Designing an antibody Fv against an Adhaeribacter CDGSH iron-sulfur domain-containing protein

The target is a CDGSH iron-sulfur domain-containing protein from Adhaeribacter: MAKTKLTVNNNGSLRIEGEFEIVDAQGNVYGLGGRELVSICRCGLSKNKPFCDGSHKGHFEHNAVAFDLPERKA

The starting Fv, with heavy (HC) and light (LC) chains each numbered sequentially: VH: QVQLQESGPELVKPGASVKISCKASGYTFTFYAMSWVKQSNGKSLEWIGIIAAGNSITNYNQKFKGKATLTVDQASSTAYMQLNSLTSEDSAVYYCVREDFLDPYQHYWGQGTTLTVSS VL: DIVLTQSPSSIYASLGERVTLTCKASQDVNKNVNWFQQKPGKSPKTLIYRASSLADGVPSRFSGGGSGQDYSLTISSLEFEDIGIYYCLQDYSVPDTFGGGTRLEIK

Co-folded model of the target and the binder:
């Protein structure tokens, strides 16, 4: 029911806001420190993956323009 | 609470170098980044660069490449900016600024370090 | 570099008036605009981040808005303590850049 919004920022992170959990591959939940909005690294440089720590700044370029994925087969 | 304590004012001669410190407290230093800002003539603000405290990755305004070097000491939660080959144009107030890339994206400013370069 | 043009350069207004400051970017900055207040002899203090979010401890008479290239800061009812210089900053594209500032004074 909760609508979660993910925003792909140009040259930067993936911002998540709304109701969500972030889990590792074993299903353990990352603690969010009471945050309802977090930024996820897209640059691969953060020391605190999956979370953004500013390492992307000046080291990551992307002009994010939304597009449609191919239709799923069914 | 977030606190940034910069080193005291500096009076230096042209050609010298100076290293300004910014001691951070009230937060987990390695989860954030520190930027530095120059304020000239009490008005003009210029971004110098940024360092991610967790991995020391930096990015510099092209204008300040070769002039400024940013480092951190994680053990003491302290950020440093070294300014080289000083001229009178480097006389300014320098601020450290903690940047939060998680939430909220707000800036916390140090008290400023006045640098005077005179012959 | 993205240029931020602040206007007006100075405002003289009466206590209790509504005051609006503007910040125009030379290109779309996708709401990555911050507003700071600097009182005489003090370091800047964050007022607004991400164009419209109010920083902790900032009075509710301050608000921010805008999108694309056009951003504004509004003080709904001017108080004596609001005297100072107001700066906008874009942190969308490196290098980060500041506007030239708007000086706010009371008549």

All structures and outcomes here are computed, and none has been checked by experiment.

1. HC I50S with HC A52K ranks far worse than the starting design, which remains the parent. In the parent, HC Ile50 lies against target Lys57 and HC Ala52 against target Ser55. The mutant cannot be placed reliably on the target, so there are no new contacts to read. Removing a hydrophobic support while adding a long, positive side chain near a target lysine is a plausible cause.

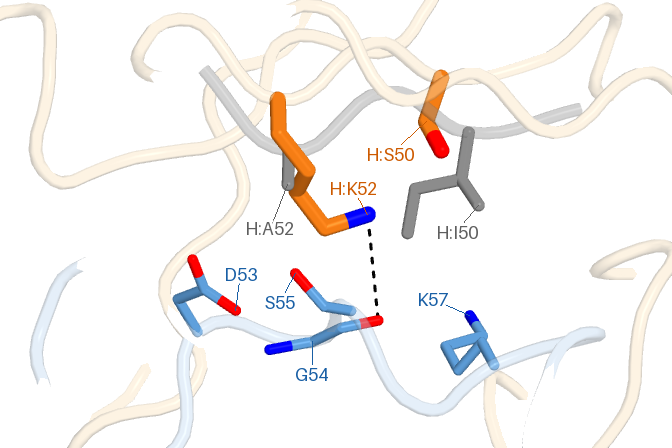
HC A52K and I50S near target Asp53, Gly54, Ser55 and Lys57, with old side chains gray, new ones orange and target residues blue. These views use one predicted model apiece and draw its polar contacts as dashes; only those that persist from model to model count as bonds in the text.

2. HC D103T is predicted to improve binding and becomes the parent. The aspartate touches target Leu37 and makes a backbone hydrogen bond to target Arg35, whereas the threonine's backbone bonds to target Ser39. HC Leu102 also pairs main chain to main chain with that serine, though it leaves target Phe51, and HC Phe101 loses its own bond to the serine. A neutral residue may let CDR-H3 settle better along this target strand.

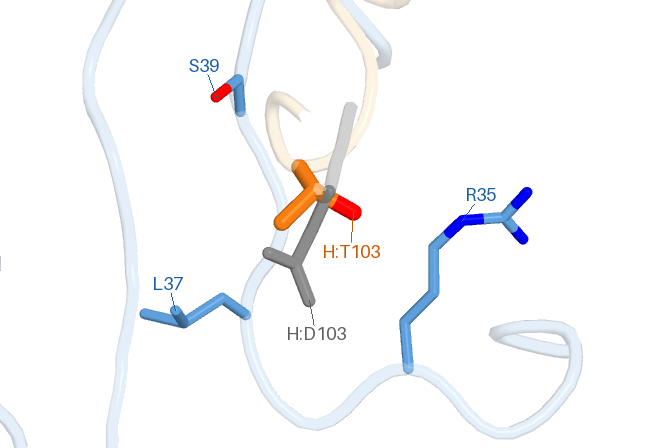
HC D103T with target Arg35, Leu37 and Ser39.

3. HC Y32W with HC I50L comes out behind in the prediction. The tryptophan, like the tyrosine, only grazes target Arg35 and Asp53, so the larger ring adds little. The leucine merely brushes target Gly54 and Lys57, and HC Trp47 now meets that lysine. Losing the isoleucine's closer fit may be the cost, though either edit could be responsible.

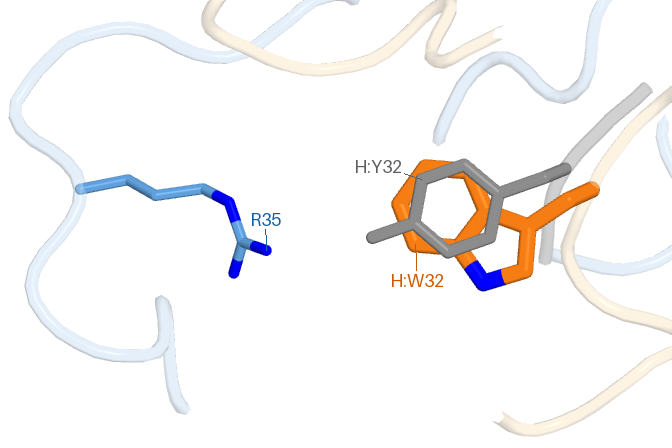
HC Y32W beside target Arg35.

4. The mutant carrying HC T58M and HC F101H is predicted to bind more weakly. HC position 58 bonds to target His59 through its backbone with either side chain. HC Phe101, however, nestles against target Cys52, Asp53, Gly54, His56 and Lys57, and histidine keeps only the glycine and histidine contacts, while gaining a backbone bond to target Ser39. The smaller, more polar ring probably fills this loop less well.

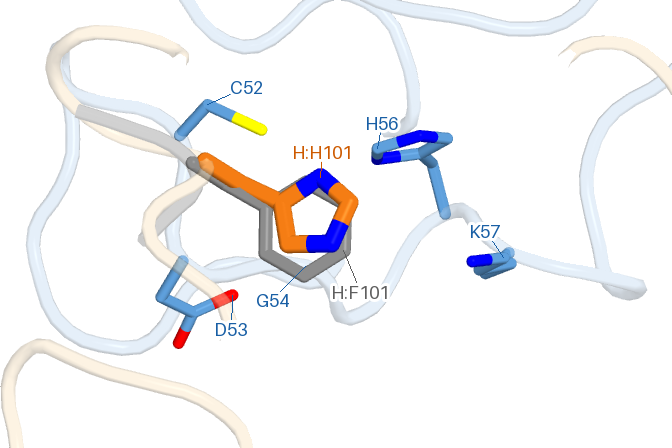
HC F101H with target Cys52, Asp53, Gly54, His56 and Lys57.

5. HC N59D with LC Y92V ranks about level with the parent and is not kept. The aspartate rests on target Lys57 and Gly58 as the asparagine does, without forming a salt bridge. The valine gives up the tyrosine's hydrogen bond to target Asn10 and finds no lasting partner. That bond may be dispensable, or offset by shifts in the CDR-H3 contacts.

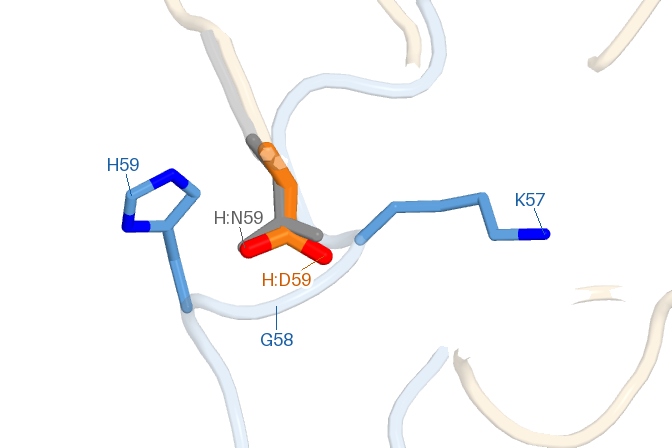
HC N59D with target Lys57, Gly58 and His59.

6. Together, HC F31Y and HC L102F are predicted to impair binding. HC Tyr31 still leans on target Asn48. HC Phe102 keeps the main-chain pairing with target Ser39, but moves from target Arg35 to Asn48 and Phe51. Meanwhile HC Thr30 loses its bond to target Asn48, and HC Ala52 its contact with target Ser55, suggesting that the added bulk disturbs the neighboring loops.

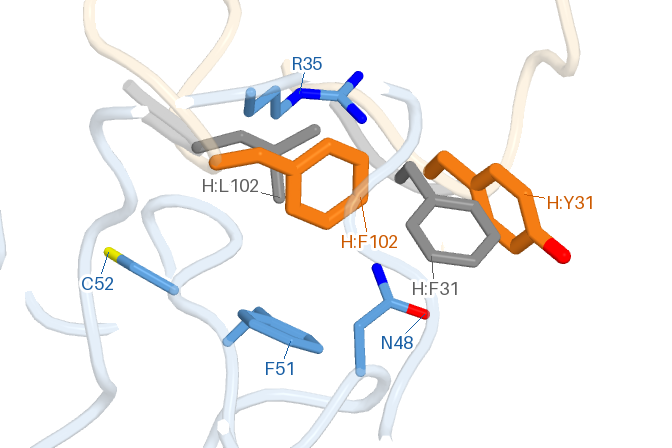
HC L102F and F31Y with target Arg35, Asn48, Phe51 and Cys52.

7. HC N55S with HC N59T comes out ahead in the prediction, and both edits join the parent. The serine keeps the hydrogen bond to target Ser55 but drops the one to the target Leu45 backbone. Where HC Asn59 simply rests on target Lys57 and Gly58, threonine hydrogen bonds to the lysine's backbone and to target His59. These bonds may explain the gain, which comes despite the loss of the salt bridge from HC Glu99 to target Lys57, but the serine could contribute too.

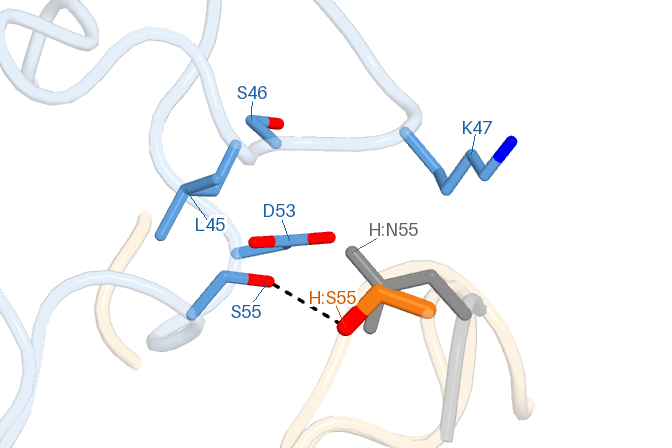
HC N55S with target Leu45, Ser46, Lys47, Asp53 and Ser55.

8. With HC F31Y and HC I50E, the Fv is less likely to bind, by the model. The tyrosine preserves the contact with target Asn48, and both HC Glu50 and HC Glu99 form salt bridges with target Lys57. Crowding carboxylates into a partly buried site may cost more than those bridges return. The tyrosine is also suspect, since HC Thr30 loses its bond to target Asn48, just as in mutant 6.

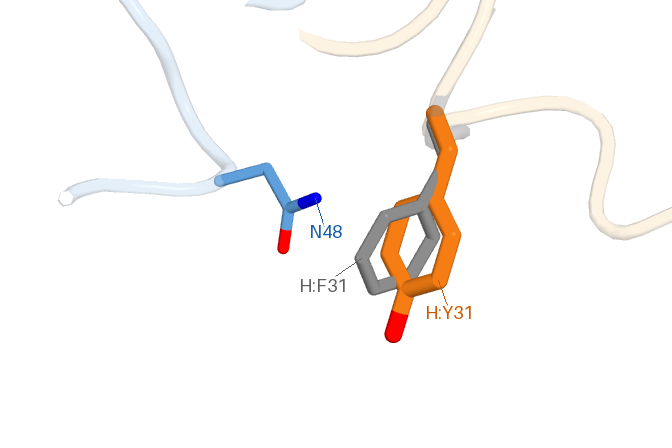
HC F31Y beside target Asn48.

9. HC A52N alone is predicted to bind far more weakly. The alanine's methyl group sits against target Ser55, while asparagine instead hydrogen bonds to the backbone and side chain of target Asp53. HC Thr59 also slips off target Gly58. Taken with the lysine in mutant 1, this suggests a site suited to a small side chain, where extra polar bonds cannot make up for a poorer fit.

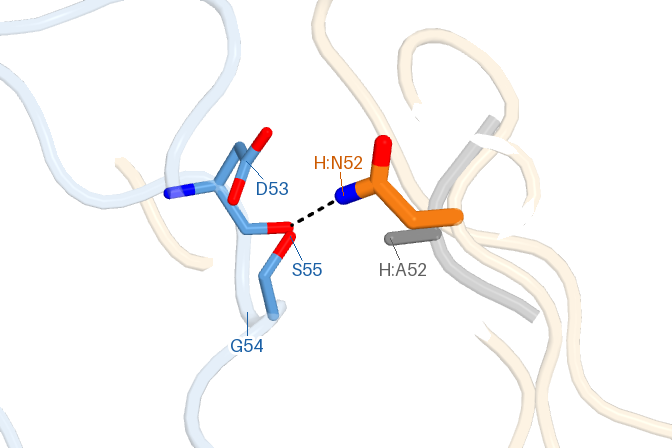
HC A52N with target Asp53, Gly54 and Ser55.

10. HC T59N with HC T103D, restoring two starting residues, ranks worse. The asparagine touches target Lys57 and Gly58 but lacks the threonine's hydrogen bonds to target Lys57 and His59. The aspartate trades the backbone bond to target Ser39 for contact with target Leu37. This supports the threonines as a pair, without separating their contributions.

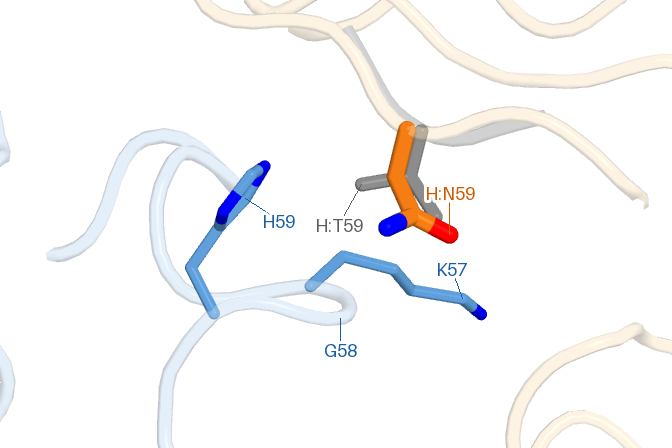
HC T59N with target Lys57, Gly58 and His59.

11. HC T30A with HC F31L leaves predicted binding essentially unchanged, and the parent stays. Alanine makes the same backbone hydrogen bond to target Asn48 as threonine, and leucine replaces phenylalanine against that residue. This edge of the interface seems to need neither the hydroxyl nor the aromatic ring.

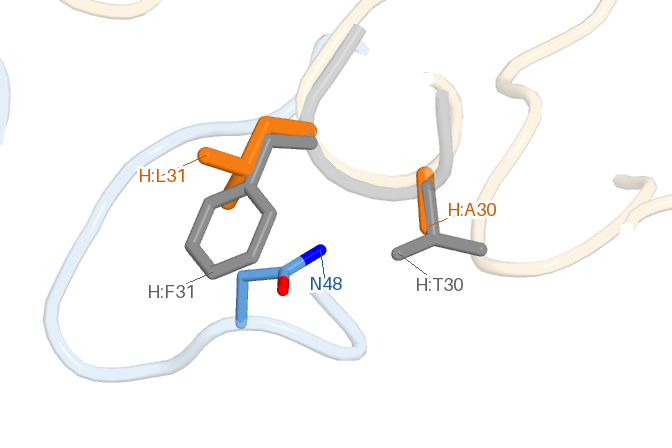
HC F31L and T30A beside target Asn48.

12. The mutant with HC F31M and HC P104Q is predicted to bind more tightly and becomes the parent. Methionine maintains the contact with target Asn48. The proline only skims target Arg15 and Ser39, whereas glutamine hydrogen bonds to the arginine. HC Leu102 gains contacts with target Arg35 and Val38, and HC Thr103 also reaches Arg35, which loses its bond from HC Tyr32. Replacing the rigid proline may let CDR-H3 lie closer to the strand, although neither edit is tested alone.

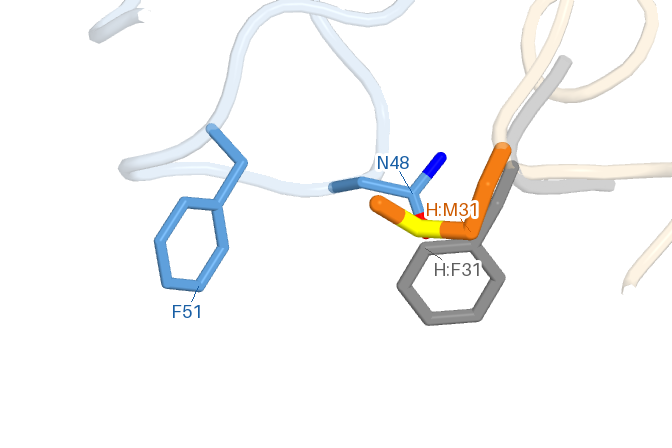
HC F31M with target Asn48 and Phe51.

13. HC L102T with LC V94Y comes out far behind in the prediction. The threonine retains target Phe51 and the main-chain pairing with target Ser39, and adds hydrogen bonds to the target Cys52 backbone, but it loses the leucine's packing against target Arg35 and Val38. The tyrosine lies on target Gly58, whereas the valine supports target Lys57. Both edits give up nonpolar contacts, and either loss could account for the drop.

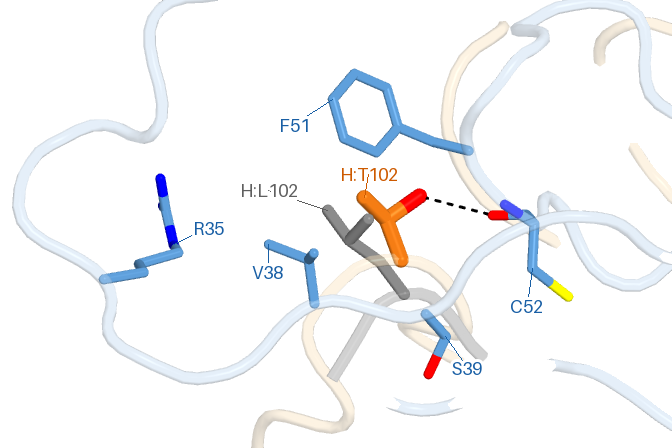
HC L102T with target Arg35, Val38, Ser39, Phe51 and Cys52.

14. Combining HC A33L and HC T103I is predicted to impair binding severely. The alanine scarcely reaches target Asp53, while leucine presses on target Gly54. The isoleucine keeps the threonine's contact with target Leu37 but not with Arg35, and LC Asp91 loses its backbone bond to target Lys57. The leucine might crowd the target loop, but these modest changes do not clearly explain so large a fall.

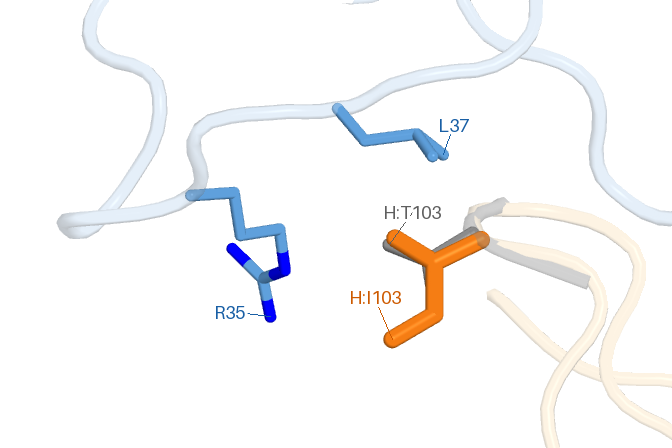
HC T103I with target Arg35 and Leu37.

15. HC L102Y by itself ranks far worse. Tyrosine still meets target Arg35 and Phe51 and pairs with the target Ser39 main chain, but it loses target Val38 and the leucine's additional backbone bond to the serine. LC Asp91 again lets go of target Lys57. Alongside mutants 6 and 13, this suggests that leucine's branched shape fits where rings are too bulky and threonine too short.

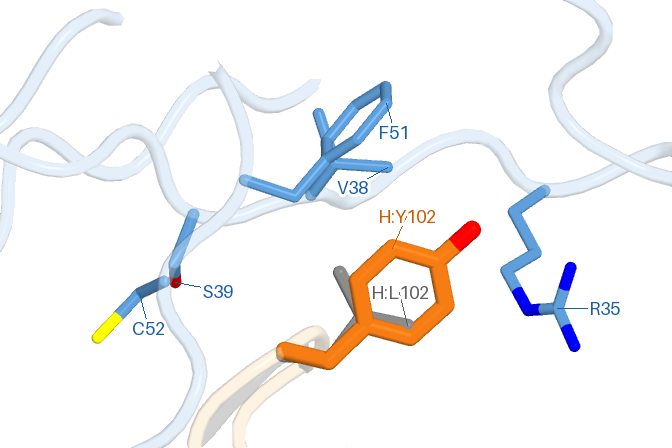
HC L102Y with target Arg35, Val38, Ser39, Phe51 and Cys52.

16. HC T30S with HC S55W makes binding less likely, by the model. HC position 30 keeps its backbone bond to target Asn48, as it does with alanine. The tryptophan lies against target Lys47 but gives up the hydrogen bond to target Ser55 that both serine and asparagine make. That exchange is the likelier source of the loss.

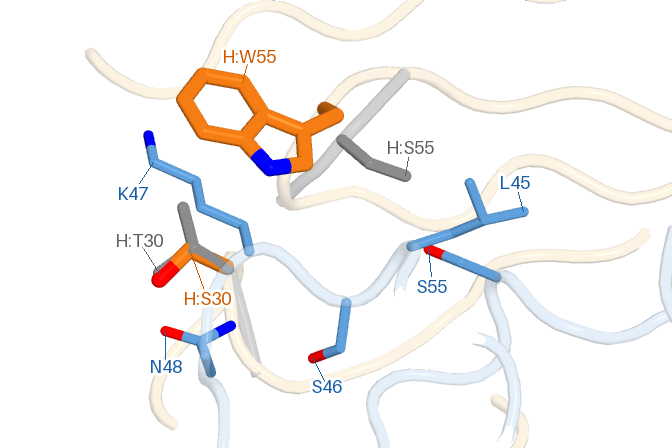
HC S55W and T30S with target Leu45, Ser46, Lys47, Asn48 and Ser55.

17. HC G54D is predicted to bind more weakly than the parent. Glycine hardly contacts target Lys47 and Asp53, while aspartate meets both and brings its charge close to the target carboxylate. HC Thr30 and Met31 also lose their hold on target Asn48. Repulsion is a reasonable explanation, though the loop may also need glycine's flexibility.

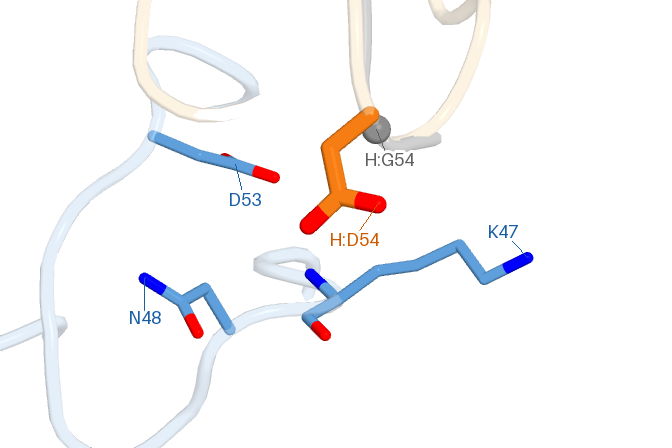
HC G54D with target Lys47, Asn48 and Asp53.

The best design overall is mutant 12, carrying HC F31M, N55S, N59T, D103T and P104Q with an unchanged LC. It ranks far better than the start, and its interface is modeled with confidence.

Its sequence: VH: QVQLQESGPELVKPGASVKISCKASGYTFTMYAMSWVKQSNGKSLEWIGIIAAGSSITTYNQKFKGKATLTVDQASSTAYMQLNSLTSEDSAVYYCVREDFLTQYQHYWGQGTTLTVSS VL: DIVLTQSPSSIYASLGERVTLTCKASQDVNKNVNWFQQKPGKSPKTLIYRASSLADGVPSRFSGGGSGQDYSLTISSLEFEDIGIYYCLQDYSVPDTFGGGTRLEIK

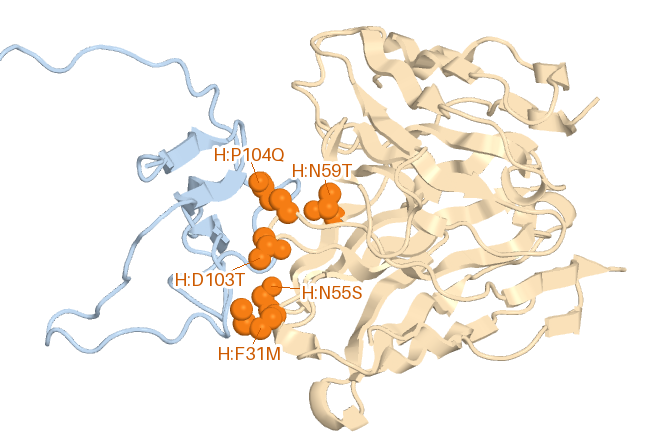
The final complex, with the target pale blue, the Fv pale orange and side chains that differ from the start as orange spheres.

The predictions favor a binder that lays CDR-H3 along the target strand around Ser39 and grips the target loop from Asp53 to His59. They prefer phenylalanine at HC 101 to fill that loop, leucine at HC 102 against target Arg35, Val38 and Phe51, and threonine over aspartate at HC 103. Target Lys57 is held by HC Ile50, HC Phe101 and LC Val94, with LC Asp96 pairing its charge. Neutral hydrogen-bonding side chains appear to suit HC 55 (serine), HC 59 (threonine) and HC 104 (glutamine), though that evidence comes from paired edits. HC 30 and 31, beside target Asn48, look more tolerant, although both mutants with HC Tyr31 fall behind.

The predictions argue against enlarging HC Ala52, putting an acid at HC 54 beside target Asp53, or placing a ring at HC 102. Less certainly, they disfavor replacing HC Ile50 or adding bulk at HC 33 or 55. Added hydrogen bonds and salt bridges seem to help only when the close packing at the center of the interface survives.